The starting design was an antibody Fv directed at an HPr domain-containing protein from Eubacteriales. All structures and binding effects described here were computed, and none was measured. Residues are numbered sequentially along each chain.

Target: MPEAVAEELCVKFRNIDEIQGFAKAVNQFDGDVDLKQGRITIDAKSLLGICSMNIEEEMELQVFNGDAEELKELIKKFLV

Starting design: VH: DVQLQESGPSLVKPSQTLSLTCSVTGDSVSSYQVSWIRKFPGNRLEYMGFVFPNGRTVYNPSLKSRISITRDTSKNQYYLDLNSVTTEDTATYYCANLLYDYWGQGTLVTVSA VL: DIVLTQSPATLSVTPGNSVSLSCRASQSVGNQLHWYQQKSHESPRLLIKYASQSVSGIPSRFSGSGSGTDFTLSINSVETEDFGMYFCQQDVTLPPTFGGGTKLEIK

Structure prediction before any mutation:
Amino acid sequence: MPEAVAEELCVKFRNIDEIQGFAKAVNQFDGDVDLKQGRITIDAKSLLGICSMNIEEEMELQVFNGDAEELKELIKKFLV
Amino acid sequence: DVQLQESGPSLVKPSQTLSLTCSVTGDSVSSYQVSWIRKFPGNRLEYMGFVFPNGRTVYNPSLKSRISITRDTSKNQYYLDLNSVTTEDTATYYCANLLYDYWGQGTLVTVSA
Amino acid sequence: DIVLTQSPATLSVTPGNSVSLSCRASQSVGNQLHWYQQKSHESPRLLIKYASQSVSGIPSRFSGSGSGTDFTLSINSVETEDFGMYFCQQDVTLPPTFGGGTKLEIK
């Protein structure tokens, strides 16, 4: 059964402290999550992966398994 | 593909500043990012730091008082300065992309009187 | 800092035999654990990413397993070209840290 695709979830960051908080929150989620920006996709749980993106522009979260509403609640304060 | 090359002096005296350059070729994207990593005698690897495209830096706290990393995007070059070196800073210095799947060849820097 | 402890420090093996290398983290890193090989006079080379994911161009005899705090790199039927240093690295907290390494040498 395919996972339900929730509403578009987007993030962006001003600095490394926000990135660390986000990565810590996402790492609590028991599912696979990517961040997408244009043609670039990285593991949302990877601290260095997030840093390699253009962090001041929006990035879209893509949830491949697990409960998307659980993820949304974990990262609520980082959503754009 | 991307190629990374470290350059700079191989011998530095104690109390001086160690200055290295990382040159990035093969990728025309100006937003490319590199990290500096060093390997000590005895095979211990240590992350040193990187710089965001906007100039903000992320340093290993153990080096924060002595390290400066900067970039020149027009030349695709990244610069490492490590101040007030001691013999304990003798290591092979690498630059690598942020995800560590492309590494330079490394340059051995010896700190000796 | 998250400390990664690799064991054994040195592993002597006859080519053709299989080995397992251990990496233990001082606190959970989820699956954000990567493995590198470094041969003499070469730069590190990524072998396994995210604990168990294969990397293009890496022989299939290399595999990874584990999550949380205990991780294993397995080399099935070691070849002479595999001798060298092996490092694990975590990518969940700053600073990113590496293990102390395991030296794989000919018996």

The Fv sat across a largely helical face of the target. Heavy-chain Leu99 and Tyr100 and light-chain Asp91 and Pro96 surrounded target Leu48, while heavy-chain Phe50, Phe52 and Leu98 covered target Cys51. Light-chain Val92 and Leu94 reached the helix running from target Ile16 to Asn27. Each mutant was compared with the best design so far, the incumbent.

## Heavy-chain position 33

The first mutant changed heavy-chain glutamine 33 to proline, removing a hydrogen bond to the backbone of target Cys51. It was a poorer predicted binder. Proline lay against target Ser52, and some light-chain contacts loosened, perhaps because its rigid ring disturbed the loop.

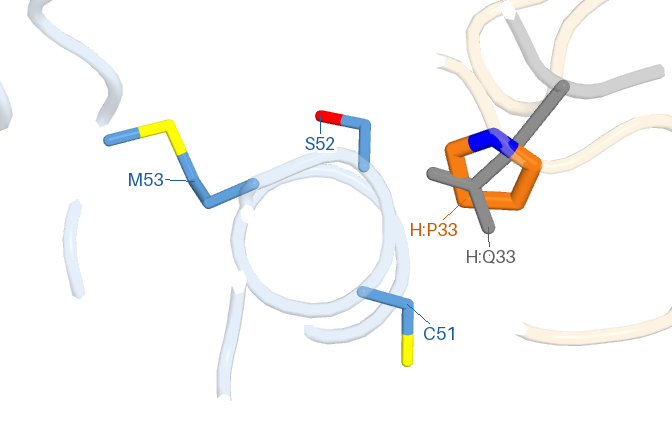
Heavy-chain glutamine 33 (gray) to proline (orange), with target Cys51, Ser52 and Met53 (blue). Each close-up shows one of several predicted models, with close polar atoms joined by dashes; the discussion ignores those that don't recur across predictions.

## Positions 53, 56, 99 and 92

Heavy-chain proline 53 to leucine, arginine 56 to lysine and leucine 99 to glutamine were combined with light-chain valine 92 to tyrosine. Pro53 had no steady contact, Arg56 hydrogen-bonded to the target Arg14 backbone, Leu99 touched target Leu48, and Val92 met target Asn27. A predicted gain made this the incumbent. Leu53 reached target Asn54, Gln99 added target Gly49, and Lys56 and Tyr92 kept their predecessors' partners. Broader coverage may have helped, though no single replacement could be credited.

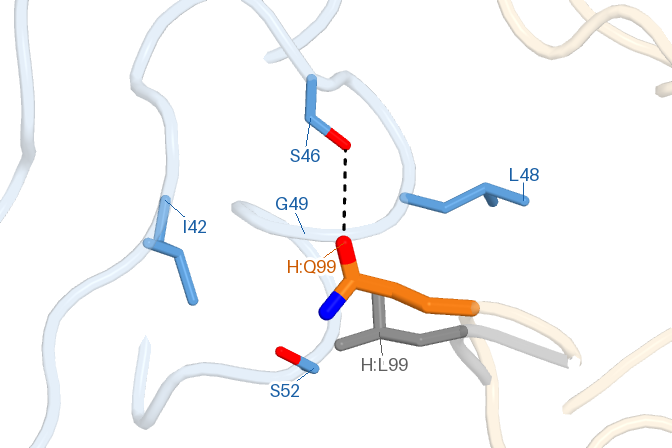
Heavy-chain leucine 99 to glutamine, with target Ile42, Ser46, Leu48, Gly49 and Ser52.

## Light-chain position 91

Light-chain aspartate 91 to tyrosine enlarged a residue resting on target Leu48. The predicted loss was large. Tyrosine still touched that leucine, but heavy-chain Tyr100 no longer did, suggesting that the ring crowded the site.

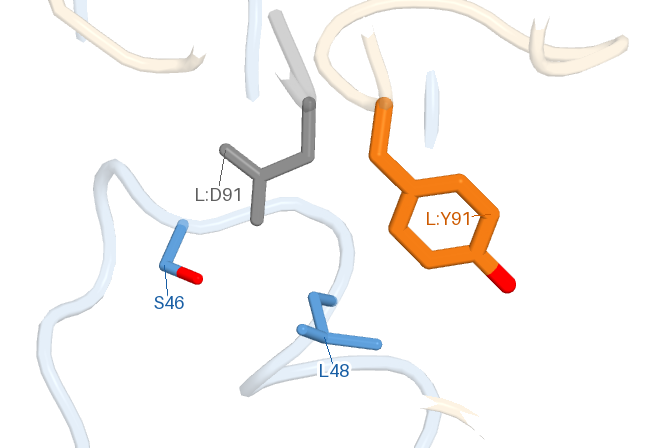
Light-chain aspartate 91 to tyrosine, with target Ser46 and Leu48.

## Heavy-chain position 98

Heavy-chain leucine 98 to glycine removed a side chain lying against target Cys51 and Ser52. This gave a predicted loss. Glycine only grazed target Leu48 and Ser52, probably leaving a gap that new light-chain contacts could not offset.

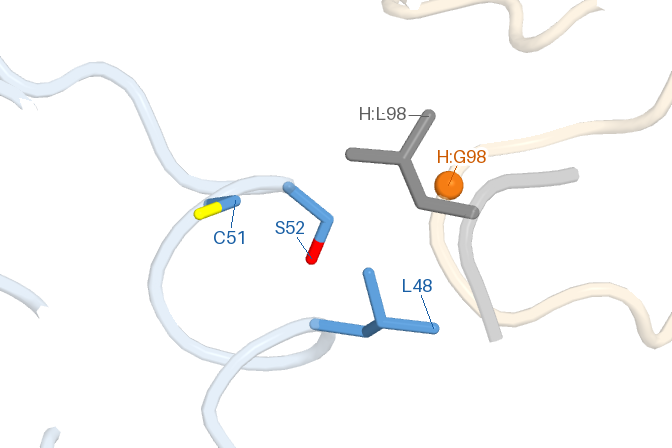
Heavy-chain leucine 98 to glycine, with target Leu48, Cys51 and Ser52.

## Positions 52, 58, 99 and 32

This mutant joined heavy-chain phenylalanine 52 to valine, valine 58 to phenylalanine and glutamine 99 to histidine with light-chain glutamine 32 to threonine. On the target, Phe52 had covered Ile16, Ile19, Cys51 and Ile55, Val58 touched Ile16, and Gln99 met Leu48 and Gly49; Gln32 was marginal. The result was a poorer predicted binder. Val52 kept only target Cys51 and His99 only target Gly49, while Phe58 and Thr32 made glancing contact. Thinner nonpolar packing may have contributed, but the individual effects were inseparable.

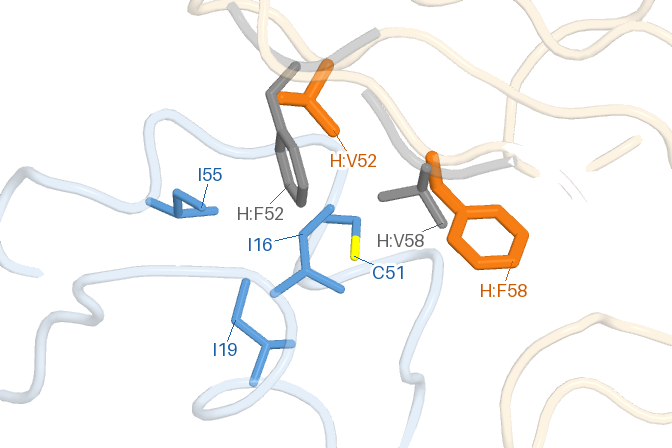
Heavy-chain phenylalanine 52 to valine and valine 58 to phenylalanine, with target Ile16, Ile19, Cys51 and Ile55.

## Heavy-chain position 52

Heavy-chain phenylalanine 52 to tyrosine added a hydroxyl to the ring lying on target Ile16, Ile19, Cys51 and Ile55. A predicted loss followed. Tyrosine retained target Cys51 and Ile55, and heavy-chain Lys56 lost its hydrogen bond to target Arg14. The polar hydroxyl plausibly fitted this hydrophobic patch badly.

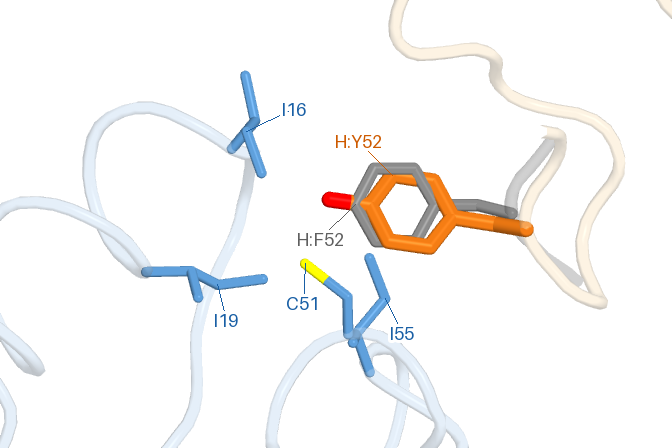
Heavy-chain phenylalanine 52 to tyrosine, with target Ile16, Ile19, Cys51 and Ile55.

## Heavy-chain position 98 again

Heavy-chain leucine 98 to methionine offered a more flexible cover for target Cys51 and Ser52. Predicted binding was essentially unchanged, and leucine stayed. Methionine held only target Ser52, but its similar nonpolar bulk apparently sufficed.

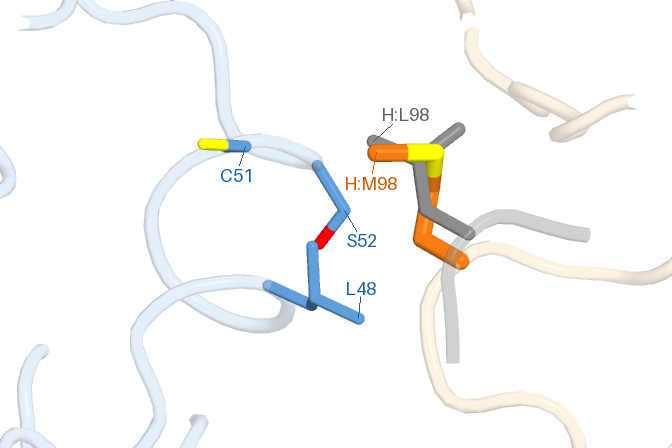
Heavy-chain leucine 98 to methionine, with target Leu48, Cys51 and Ser52.

## Positions 54, 58, 99 and 93

Heavy-chain asparagine 54 to leucine, valine 58 to methionine and glutamine 99 to valine accompanied light-chain threonine 93 to tryptophan. Asn54 had hydrogen-bonded to target Glu56, Val58 touched target Ile16, and Gln99 met target Leu48 and Gly49; Thr93 brushed target Gln20, Lys24 and Leu47. Together they brought a predicted loss. Leu54 touched the glutamate without bonding, Met58 lost steady contact, Val99 kept only target Leu48, and Trp93 lay on target Lys24. Hydrogen bonds from heavy-chain Gln33 and Lys56 also vanished, so weaker polar anchoring was one possible cause.

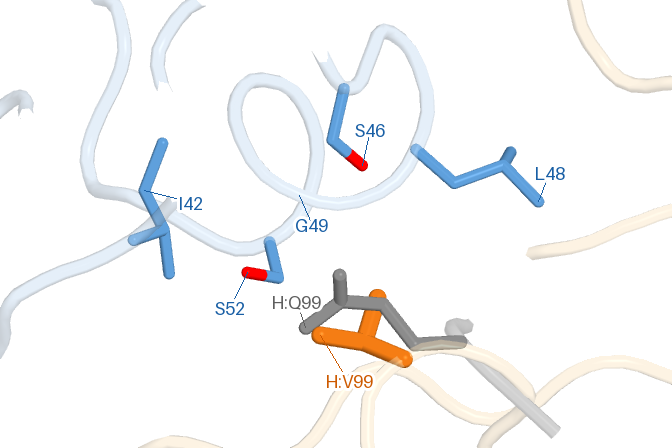
Heavy-chain glutamine 99 to valine, with target Ile42, Ser46, Leu48, Gly49 and Ser52.

## Light-chain position 91 again

Light-chain aspartate 91 to alanine shrank the residue touching target Leu48. The mutant was a better predicted binder and became the incumbent. Alanine kept that contact, and light-chain Gln32 settled against target Lys45. A methyl group probably avoided both burying a charge beside the leucine and the crowding inferred for tyrosine.

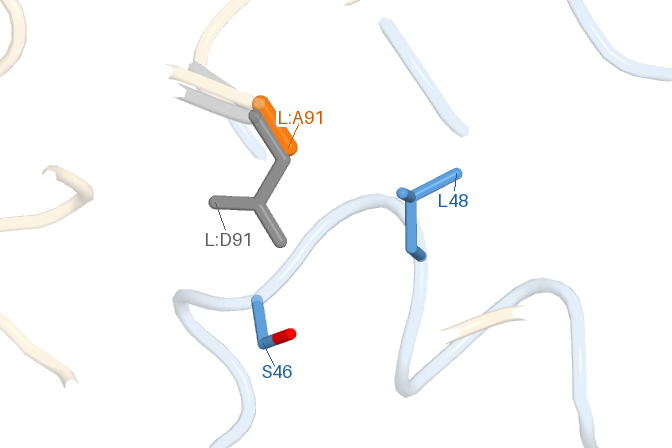
Light-chain aspartate 91 to alanine, with target Ser46 and Leu48.

## Light-chain position 92

Light-chain tyrosine 92 to histidine altered a ring that by then lay on target Lys24 and Asn27. The outcome was a predicted loss. Histidine merely skimmed target Asn27 and Leu47, its smaller ring seemingly covering less of the helix.

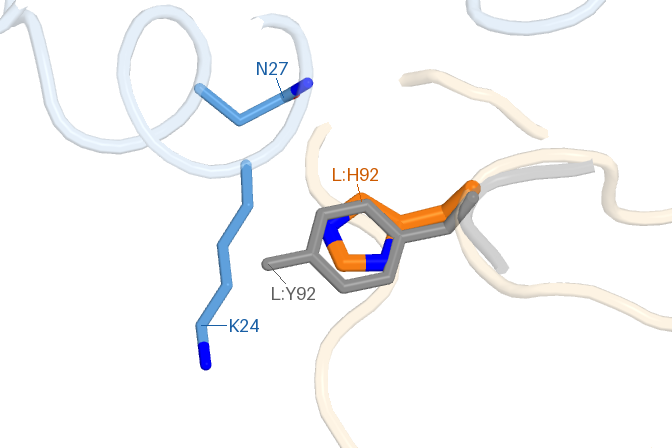
Light-chain tyrosine 92 to histidine, with target Lys24 and Asn27.

## Positions 53, 56, 98 and 100

The heavy-chain replacements here were leucine 53 to phenylalanine, lysine 56 to asparagine, leucine 98 to lysine and tyrosine 100 to isoleucine. On the target, Leu53 had touched Asn54, Lys56 grazed Arg14, Leu98 covered Cys51 and Ser52, and Tyr100 met Leu48. This was a far poorer predicted binder. Phe53 added target Met53, Asn56 had no steady partner, Lys98 kept only target Ser52, and Ile100 still touched target Leu48. Burying the lysine's charge may have been costly, although that replacement was never tested alone.

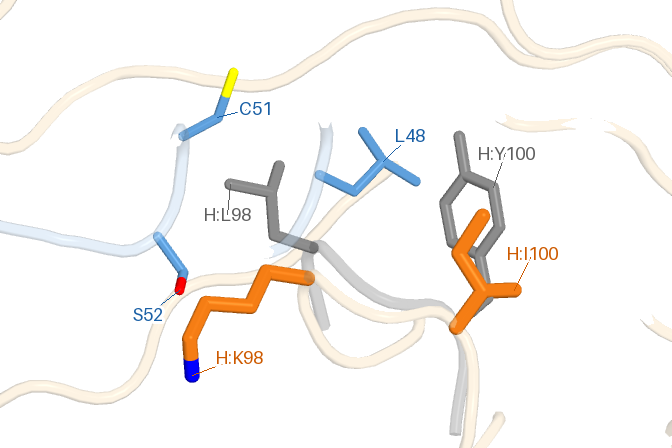
Heavy-chain leucine 98 to lysine and tyrosine 100 to isoleucine, with target Leu48, Cys51 and Ser52.

## Light-chain position 96

Light-chain proline 96 to glycine replaced a residue only lightly touching target Leu48. It produced a large predicted loss. Glycine made no steady contact, and heavy-chain Gln99 came away from target Leu48 and Gly49. Proline's own contact could hardly explain this, so it may have held the surrounding loops in shape.

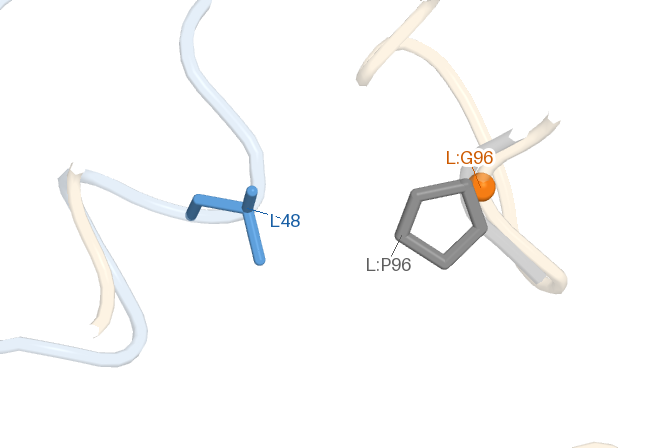
Light-chain proline 96 to glycine, with target Leu48.

## Light-chain position 30

Light-chain glycine 30 to tyrosine placed a ring where there had been no steady target contact. The mutant showed a predicted gain and took over as incumbent. Tyrosine lay against target Asn27, probably extending the interface at its edge, with no contacts lost elsewhere.

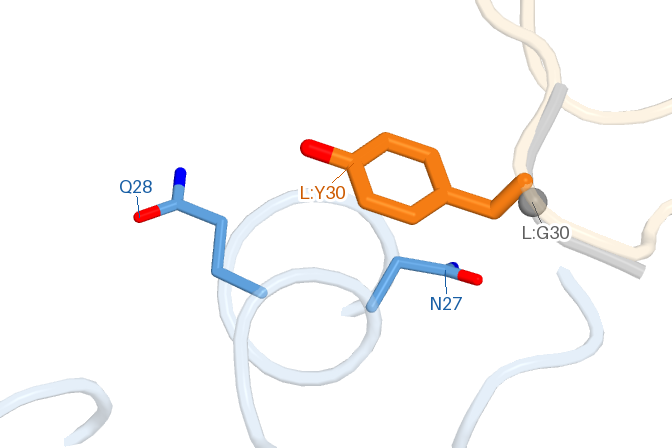
Light-chain glycine 30 to tyrosine, with target Asn27 and Gln28.

## Heavy-chain position 33 again

Heavy-chain glutamine 33 to valine removed hydrogen bonds to the backbone of target Cys51 and Ser52. Predicted binding held level, and glutamine was retained. Valine rested on target Ser52. The bonds thus seemed dispensable, pointing to backbone constraint as proline's earlier drawback.

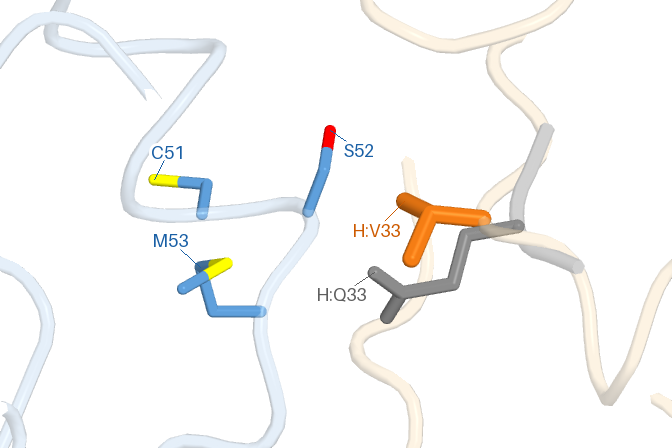
Heavy-chain glutamine 33 to valine, with target Cys51, Ser52 and Met53.

## Light-chain position 93

Light-chain threonine 93 to serine trimmed a residue now hydrogen-bonded to target Gln20 and Lys24. The prediction scarcely moved, so the incumbent stood. Serine preserved the bonds, suggesting that the methyl group contributed little.

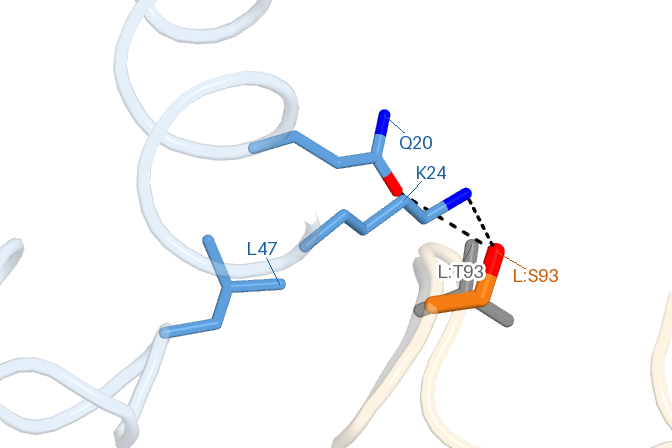
Light-chain threonine 93 to serine, with target Gln20, Lys24 and Leu47.

## Heavy-chain position 52 again

Heavy-chain phenylalanine 52 to leucine exchanged the ring on target Ile16, Ile19, Cys51 and Ile55 for a branched chain. The predicted effect was neutral, and phenylalanine remained. Leucine kept only target Cys51, while heavy-chain Phe50 gained target Leu48. Since leucine shed more contacts than tyrosine had, nonpolar character seemed to matter more here than reach.

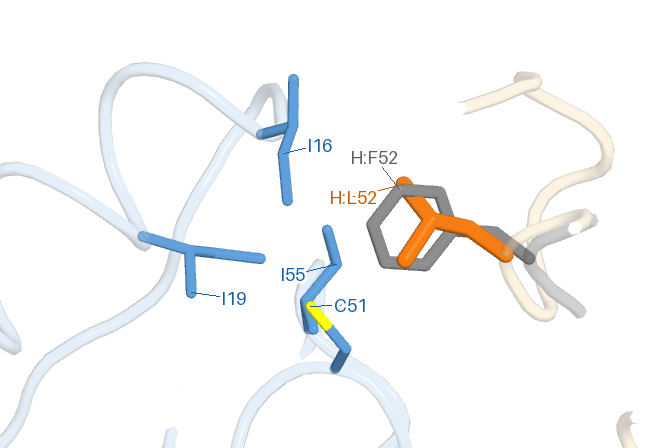
Heavy-chain phenylalanine 52 to leucine, with target Ile16, Ile19, Cys51 and Ile55.

## The resulting design and the target's preferences

The best design carried heavy-chain Leu53, Lys56 and Gln99 with light-chain Tyr30, Ala91 and Tyr92. It was a far better predicted binder than the start, with a confidently modelled interface.

Final design: VH: DVQLQESGPSLVKPSQTLSLTCSVTGDSVSSYQVSWIRKFPGNRLEYMGFVFLNGKTVYNPSLKSRISITRDTSKNQYYLDLNSVTTEDTATYYCANLQYDYWGQGTLVTVSA VL: DIVLTQSPATLSVTPGNSVSLSCRASQSVYNQLHWYQQKSHESPRLLIKYASQSVSGIPSRFSGSGSGTDFTLSINSVETEDFGMYFCQQAYTLPPTFGGGTKLEIK

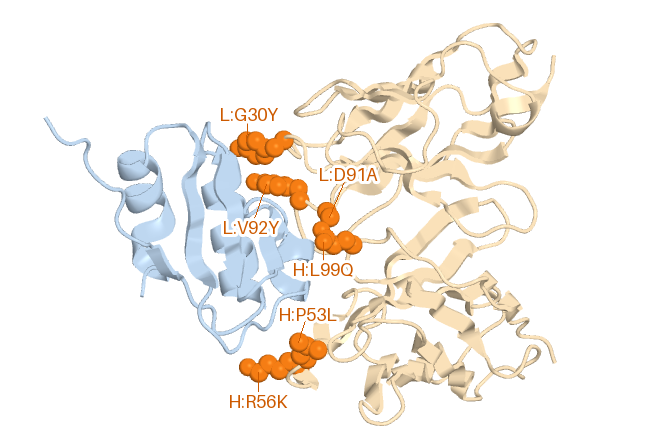
The whole final complex, with the target pale blue, the binder pale orange and side chains differing from the start as orange spheres.

The predictions favored enclosing target Leu48 with a small, uncharged residue at light-chain 91, alongside heavy-chain Gln99 and Tyr100, with proline kept at light-chain 96. Around target Cys51 and Ser52 they favored nonpolar bulk: phenylalanine or leucine at heavy-chain 52, and leucine or methionine at heavy-chain 98. Tyrosines at light-chain 30 and 92 suited the helix at target Asn27, and either threonine or serine at light-chain 93 bonded to target Gln20 and Lys24. They disfavored bulk or negative charge at light-chain 91, histidine at light-chain 92, tyrosine at heavy-chain 52, proline at heavy-chain 33, and glycine at heavy-chain 98 or, especially, light-chain 96.